# A helical minibinder against a MerR-type domain

The starting design was a 92-residue minibinder that laid two helices against its target, an HTH merR-type domain-containing protein.

Target sequence: MSQNVPKKQACFPIRVVMEMTNLTARQIRYYEEQGLIKPKRNEGNQRMFSLEDVERFHLIRSYIEKGVNIAGIKAILATSESEETKRD

Starting binder: SLRAEIRKAKIFLRLAIAAIKVIKKLYPEERRRYRLAKKGRKAGKPLTPAEAAADAAEAATMVKLLKSYYRHAQQHKRQFRRQIREKKRMLQ

Here is the predicted structure of the unmutated complex.
């Protein structure tokens, strides 16, 4: 039933995400360490990202450009994630 | 609301299209990396045989993965387009 949530399907490697977001591998790993994104691993133990993860990276970058610190960004994303989860 | 759901699906459709474009850009770059590694080279310097073998293997793996991810991105694009059509029909 939930198999048709394509925005959550983890099927893009870090190299694609780097090009889509203009983030370095180090920045992406840092955001994962901070709990801002939660990528899955494929059968070869490589990080796999969803389009929802990419949208989240764009939001993170935009907030950083506005001078919001990591703690603030985390709080903002936690609010957005909670709202999205409750949405039908 | 259905209108909010349609707006969100359109965002993801644009992201799927962007992913397809990025994959299409990266694919020839990784093939070029493979060819250089087979010649014992990497941008601007020669490689030892071990380095060349490792770089060629890494590039070959990425080429294979990019093909798979291209198929998934196309599937996502079709799915988001379908969702938009269905939700618009529900509006009338």

On helix 1, binder F12 lay against target K7, L51, E52 and E55, while binder A19 and V22 covered a hydrophobic patch formed by target F12, V16 and M20. Salt bridges to target E55, E19 and R15 flanked these contacts. Helix 2 ran alongside, with binder Y69 and H72 on the loop around target C11, and binder H76 and F80 beside target P6.

All structures and changes in binding described here came from computation, not measurement. Each variant was made from the best design so far, called the incumbent, and substitutions always refer to the binder.

## The charged edge and the hydrophobic patch

The first variant was K8E/H72I. Binder K8 had formed a salt bridge with target E55, and binder H72 had rested on target C11. With both substitutions installed, the design was predicted to be a superior binder, and it became the incumbent. The new glutamate paired with target K7, while the isoleucine kept the cysteine contact. Either the new charge pairing or a more hydrophobic partner for the loop could have helped.

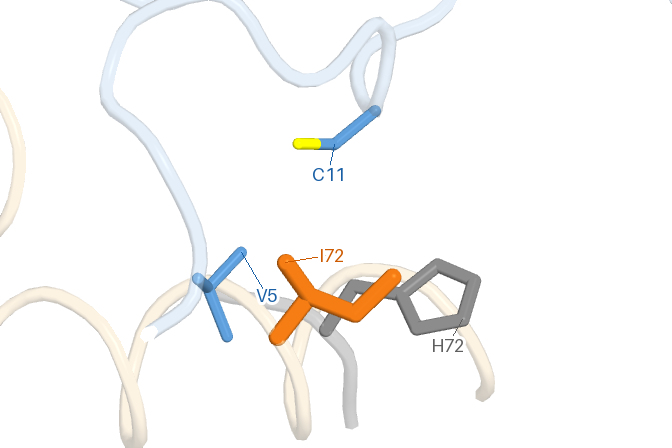
H72I beside target V5 and C11, with the old side chain in gray, the new one in orange and target residues in blue. Here and below, any dashes link polar atoms that lie close in one sampled model; a bond that most other predictions lack is treated as absent in the text.

A19L/I23M altered neighbours on helix 1: the alanine touched target F12 and M20, and the isoleucine target F12 and V16. Against the incumbent, this variant lost on predicted affinity. Leucine kept the alanine's partners, but methionine reached only target V16, and binder A73 lost touch with target F12. The larger leucine may have disturbed the fit around that ring, though I23M could also have contributed.

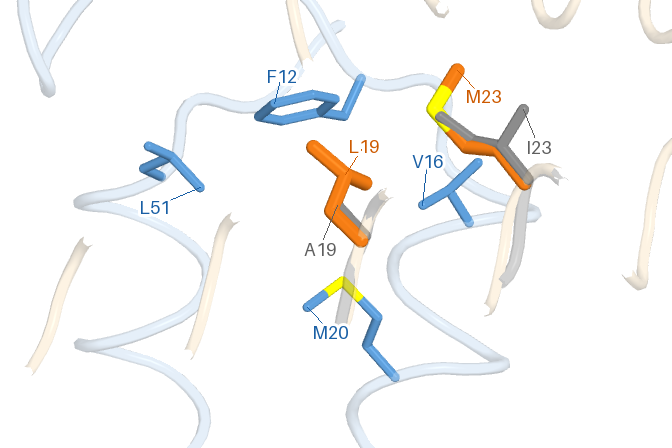
A19L and I23M with target F12, V16, M20 and L51.

## The target's loop and N-terminal end

Y69D replaced a tyrosine that lay across target C11, F12, P13 and M48. When the binder took on this substitution, its modelled engagement with the target was severely impaired. It adopted a different pose, with the aspartate hydrogen-bonded to target Y30 and touching target I70. A short, charged side chain was probably a poor match for the largely nonpolar surface the ring had covered.

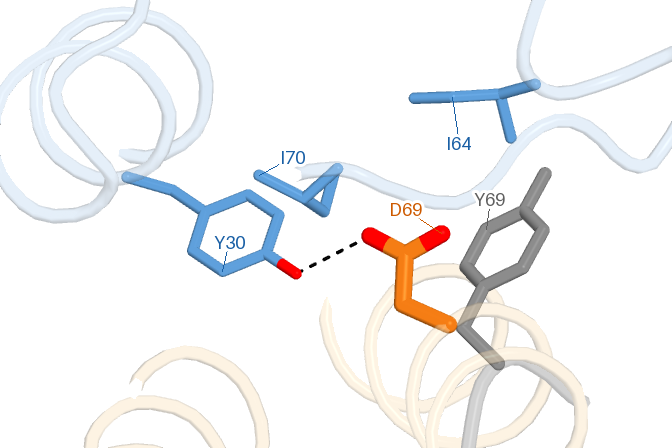
Y69D with target Y30, I64 and I70, the old binder laid onto the new pose.

A4N/Q83L changed the periphery, where binder A4 had no lasting contact and binder Q83 only grazed target N4. The variant was predicted to bind about as tightly as the incumbent and was not kept. The asparagine found no steady partner, while the leucine met target V5, apparently too marginal a contact to matter.

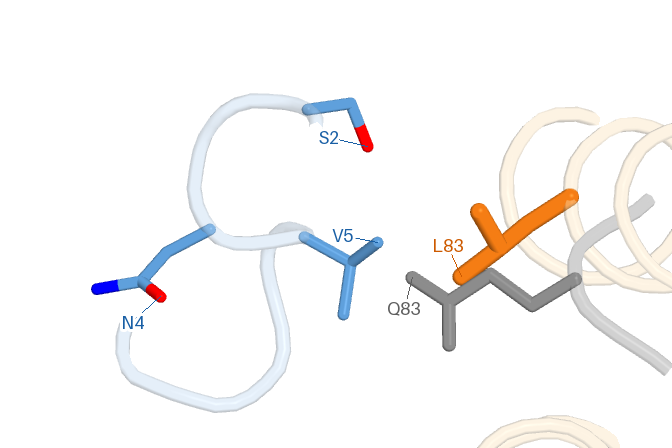
Q83L near target S2, N4 and V5.

## The face along helix 1

In F12R/K25S, the outgoing phenylalanine had sat among target K7, L51, E52 and E55, and the lysine had paired with target E19. With this pair installed, the design was predicted to be a far inferior binder. It could not be placed reliably on the target, so no new contacts could be read. Loss of the aromatic packing, the salt bridge or both may have been responsible.

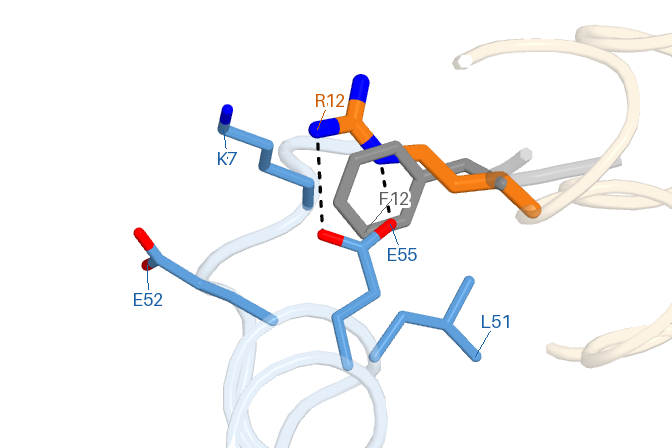
F12R with target K7, L51, E52 and E55.

A19T changed only the alanine facing target F12 and M20. It lost heavily to the incumbent on computed affinity, and its binding arrangement was uncertain. Threonine branches close to the backbone, carries a hydroxyl and suits helices less well than alanine. Taken with the earlier leucine variant, this suggested a snug site with little room beyond a methyl group.

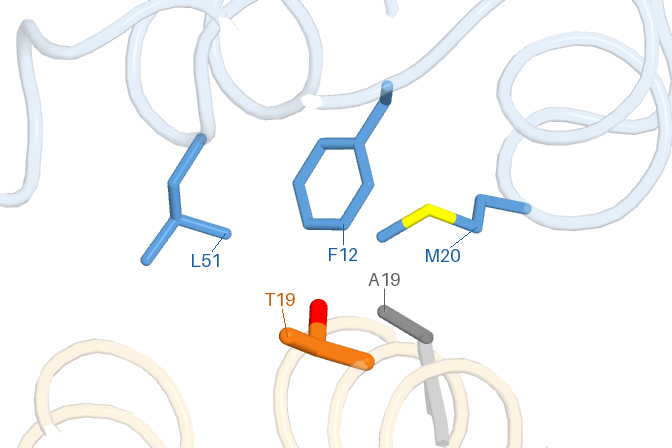
A19T with target F12, M20 and L51.

L26F/A73F put rings in place of a leucine lying against target R15 and V16 and an alanine touching target F12. Once the binder carried them, its predicted engagement was greatly weakened, and no dependable pose emerged. Crowding was plausible, especially where alanine had been, but neither substitution was tested alone.

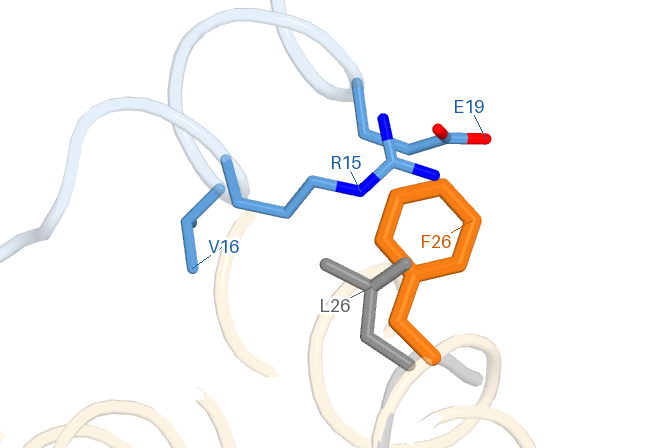
L26F with target R15, V16 and E19, the variant laid onto the earlier design's pose.

I11K/A18H changed residues that only brushed the target, the isoleucine at target E55 and the alanine at target M20. This variant was predicted to bind more tightly than the incumbent and replaced it. The lysine lay along target E55 and formed a salt bridge with it, while the histidine settled against target M20. Elsewhere, binder F80 picked up target L51. Both new side chains seemed to turn near misses into useful contacts, although their shares of the gain were unknown.

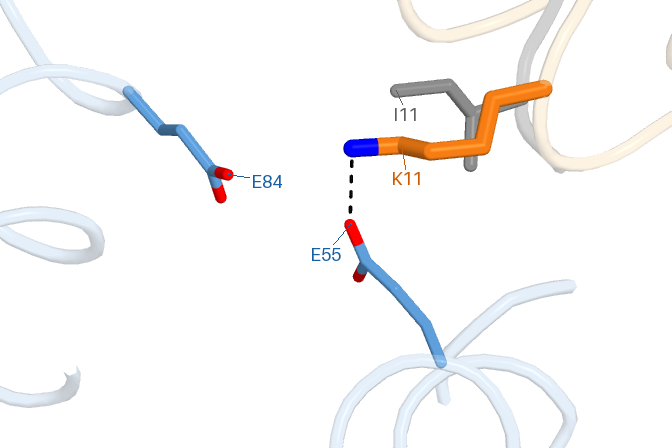
I11K with target E55 and E84.

## Helix 2 and the flanking contacts

H76V removed a histidine that touched target P6 and Q9 and hydrogen-bonded to the proline's backbone. With valine installed, the design was modelled as a superior binder and became the incumbent. Valine retained both neighbours without the hydrogen bond, and binder I72 now reached target Q9, though binder F80 gave up target L51. A compact nonpolar group probably fitted better here. A hydrogen bond can be worth little when its partners must shed water to form it.

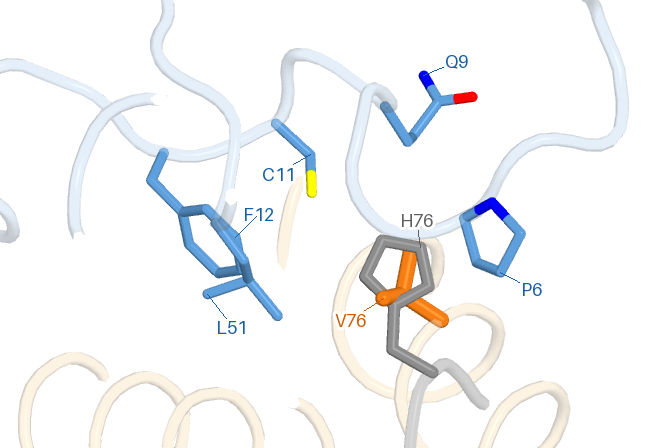
H76V among target P6, Q9, C11, F12 and L51.

H18E/Y69A replaced the histidine on target M20 and the tyrosine then touching target C11 and M48. The variant tied with the incumbent on predicted affinity and was set aside. Glutamate still contacted target M20 and alanine met target F12, while binder L65 reached target M48 and binder I23 reached target V16. These adjustments may have compensated for the missing ring, which suggested that aspartate's earlier trouble came from more than lost bulk.

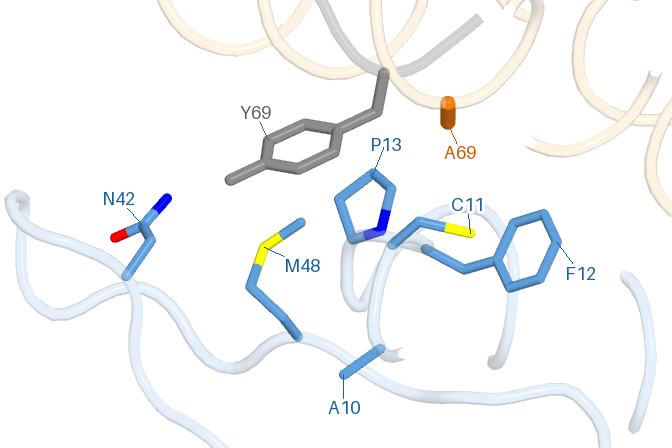
Y69A with target A10, C11, F12, P13, N42 and M48.

K25H/V76E exchanged the lysine paired with target E19 and the valine against target P6 and Q9. On taking these substitutions, the binder was expected to engage less well. Histidine scarcely reached target E19, glutamate kept only target P6, and binder I72 lost target Q9. The broken salt bridge and a charge at a site that had suited valine were both plausible costs.

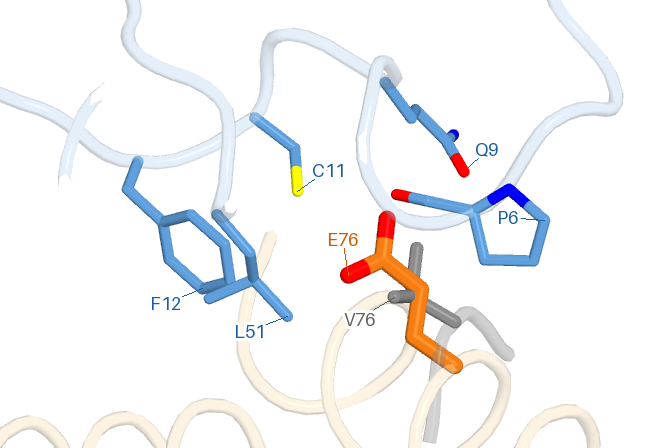
V76E with target P6, Q9, C11, F12 and L51.

## The surface around target L51 and F12

F12I/Q83M replaced the ring seated among target K7, L51, E52 and E55, along with a glutamine that skimmed target P6. The variant was predicted to bind far less tightly than the incumbent, with no trustworthy placement. Since binder position 83 had tolerated leucine, suspicion fell mainly on F12I. Hydrophobicity alone may not have replaced the broad, flat surface of phenylalanine.

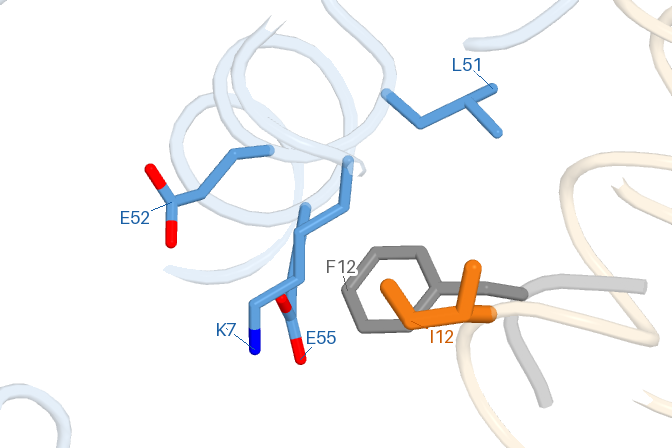
F12I with target K7, L51, E52 and E55.

I23F/Y69W enlarged the isoleucine touching target F12 and the tyrosine touching target C11 and M48. With both in place, the design was predicted to be an inferior binder. Tryptophan spread over target C11, F12, P13 and V16, but the new phenylalanine found no stable contact, and binder V22 and L26 both lost target V16. The added bulk seemed to come at the expense of helix 1's fit.

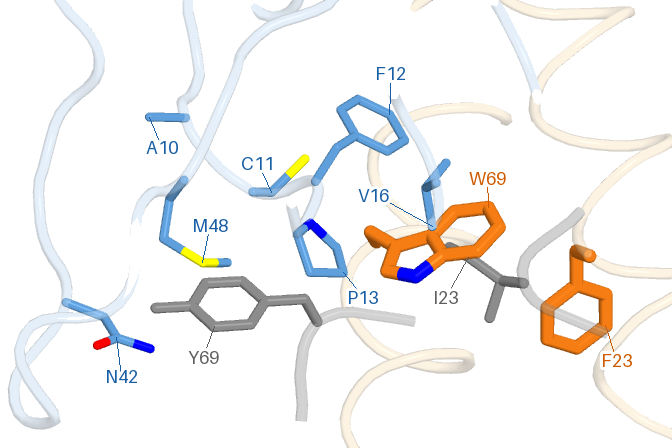
Y69W and I23F with target A10, C11, F12, P13, V16, N42 and M48.

A19Y/L65M changed the alanine on target F12 and M20 and the leucine on target P13 and Q46. Against the incumbent, it lost by a wide margin on modelled affinity. Methionine kept the leucine's partners, and tyrosine reached target F12, V16, M20, L51 and V54, while binder T61 lost target Q46. The tyrosine's wider reach probably reflected crowding, in line with the other enlargements of this alanine.

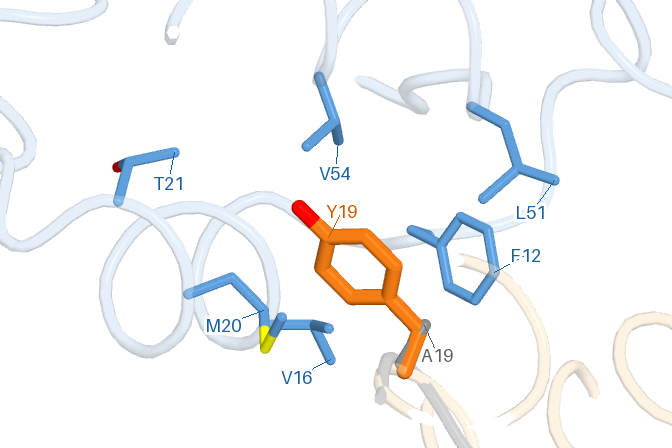
A19Y among target F12, V16, M20, T21, L51 and V54.

## The salt bridges to target K7 and R15

E8L/E30D altered the glutamates paired with target K7 and R15, respectively. When the binder took on this pair, its computed engagement was sharply impaired. Leucine hardly touched target K7, whereas aspartate kept the bridge to target R15. Binder M62 also lost target P13 and R15, and binder T61 lost target Q46. The cost could have come from the missing charge, from a shift to accommodate the shorter acid, or from both.

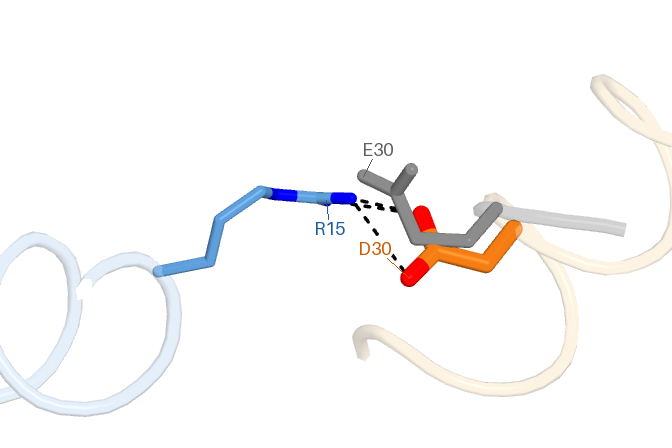
E30D beside target R15.

E8D/H18F shortened the glutamate paired with target K7 and replaced the histidine against target M20. This variant was predicted to bind about as tightly as the incumbent, which stayed in place. Aspartate preserved the salt bridge, though it sat near the like charge of target E55, and phenylalanine maintained the methionine contact. Keeping those interactions appeared to be enough.

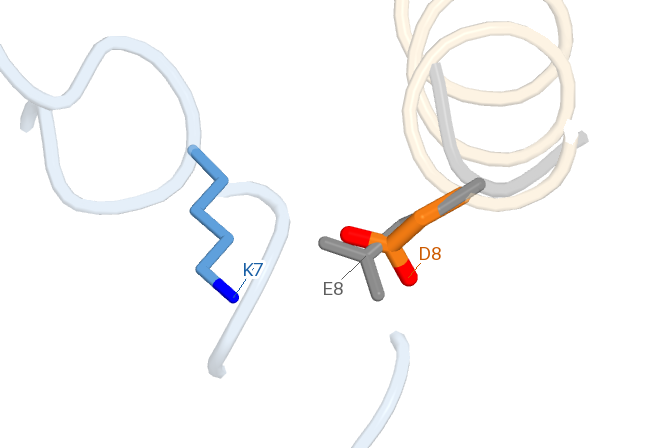
E8D beside target K7.

## The interface as a whole

The best design overall carried K8E/I11K/A18H/H72I/H76V. It was predicted to bind far better than the start, with a confidently modelled interface.

Final binder: SLRAEIREAKKFLRLAIHAIKVIKKLYPEERRRYRLAKKGRKAGKPLTPAEAAADAAEAATMVKLLKSYYRIAQQVKRQFRRQIREKKRMLQ

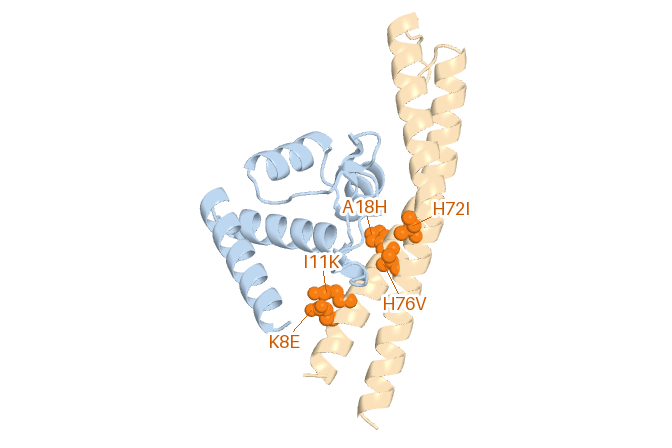
The whole final complex, with the target pale blue, the binder pale orange and side chains that differ from the start as orange spheres.

For this target, the predictions favored a closely fitted core: phenylalanine at binder position 12, against target K7, L51, E52 and E55, and alanine at binder position 19, against target F12 and M20. Around it they favored aliphatic side chains, with binder V22, I23, L26 and A73 retained and binder I72 and V76 along the target's loop. Of the adopted substitutions, only H76V was shown to help the prediction on its own.

At the edges, the favored design matched charges. Acids at binder positions 8 and 30 faced target K7 and R15, and lysines at binder positions 11 and 25 faced target E55 and E19, though the evidence came from paired substitutions. Binder position 18 accepted several side chains that reached target M20, and position 69 tolerated alanine alongside H18E. The predictions argued against enlarging binder A19, replacing binder F12 or putting aspartate at binder position 69. Less certainly, they disfavored an acid at binder position 76, broken salt bridges and extra aromatic bulk around target F12 and V16.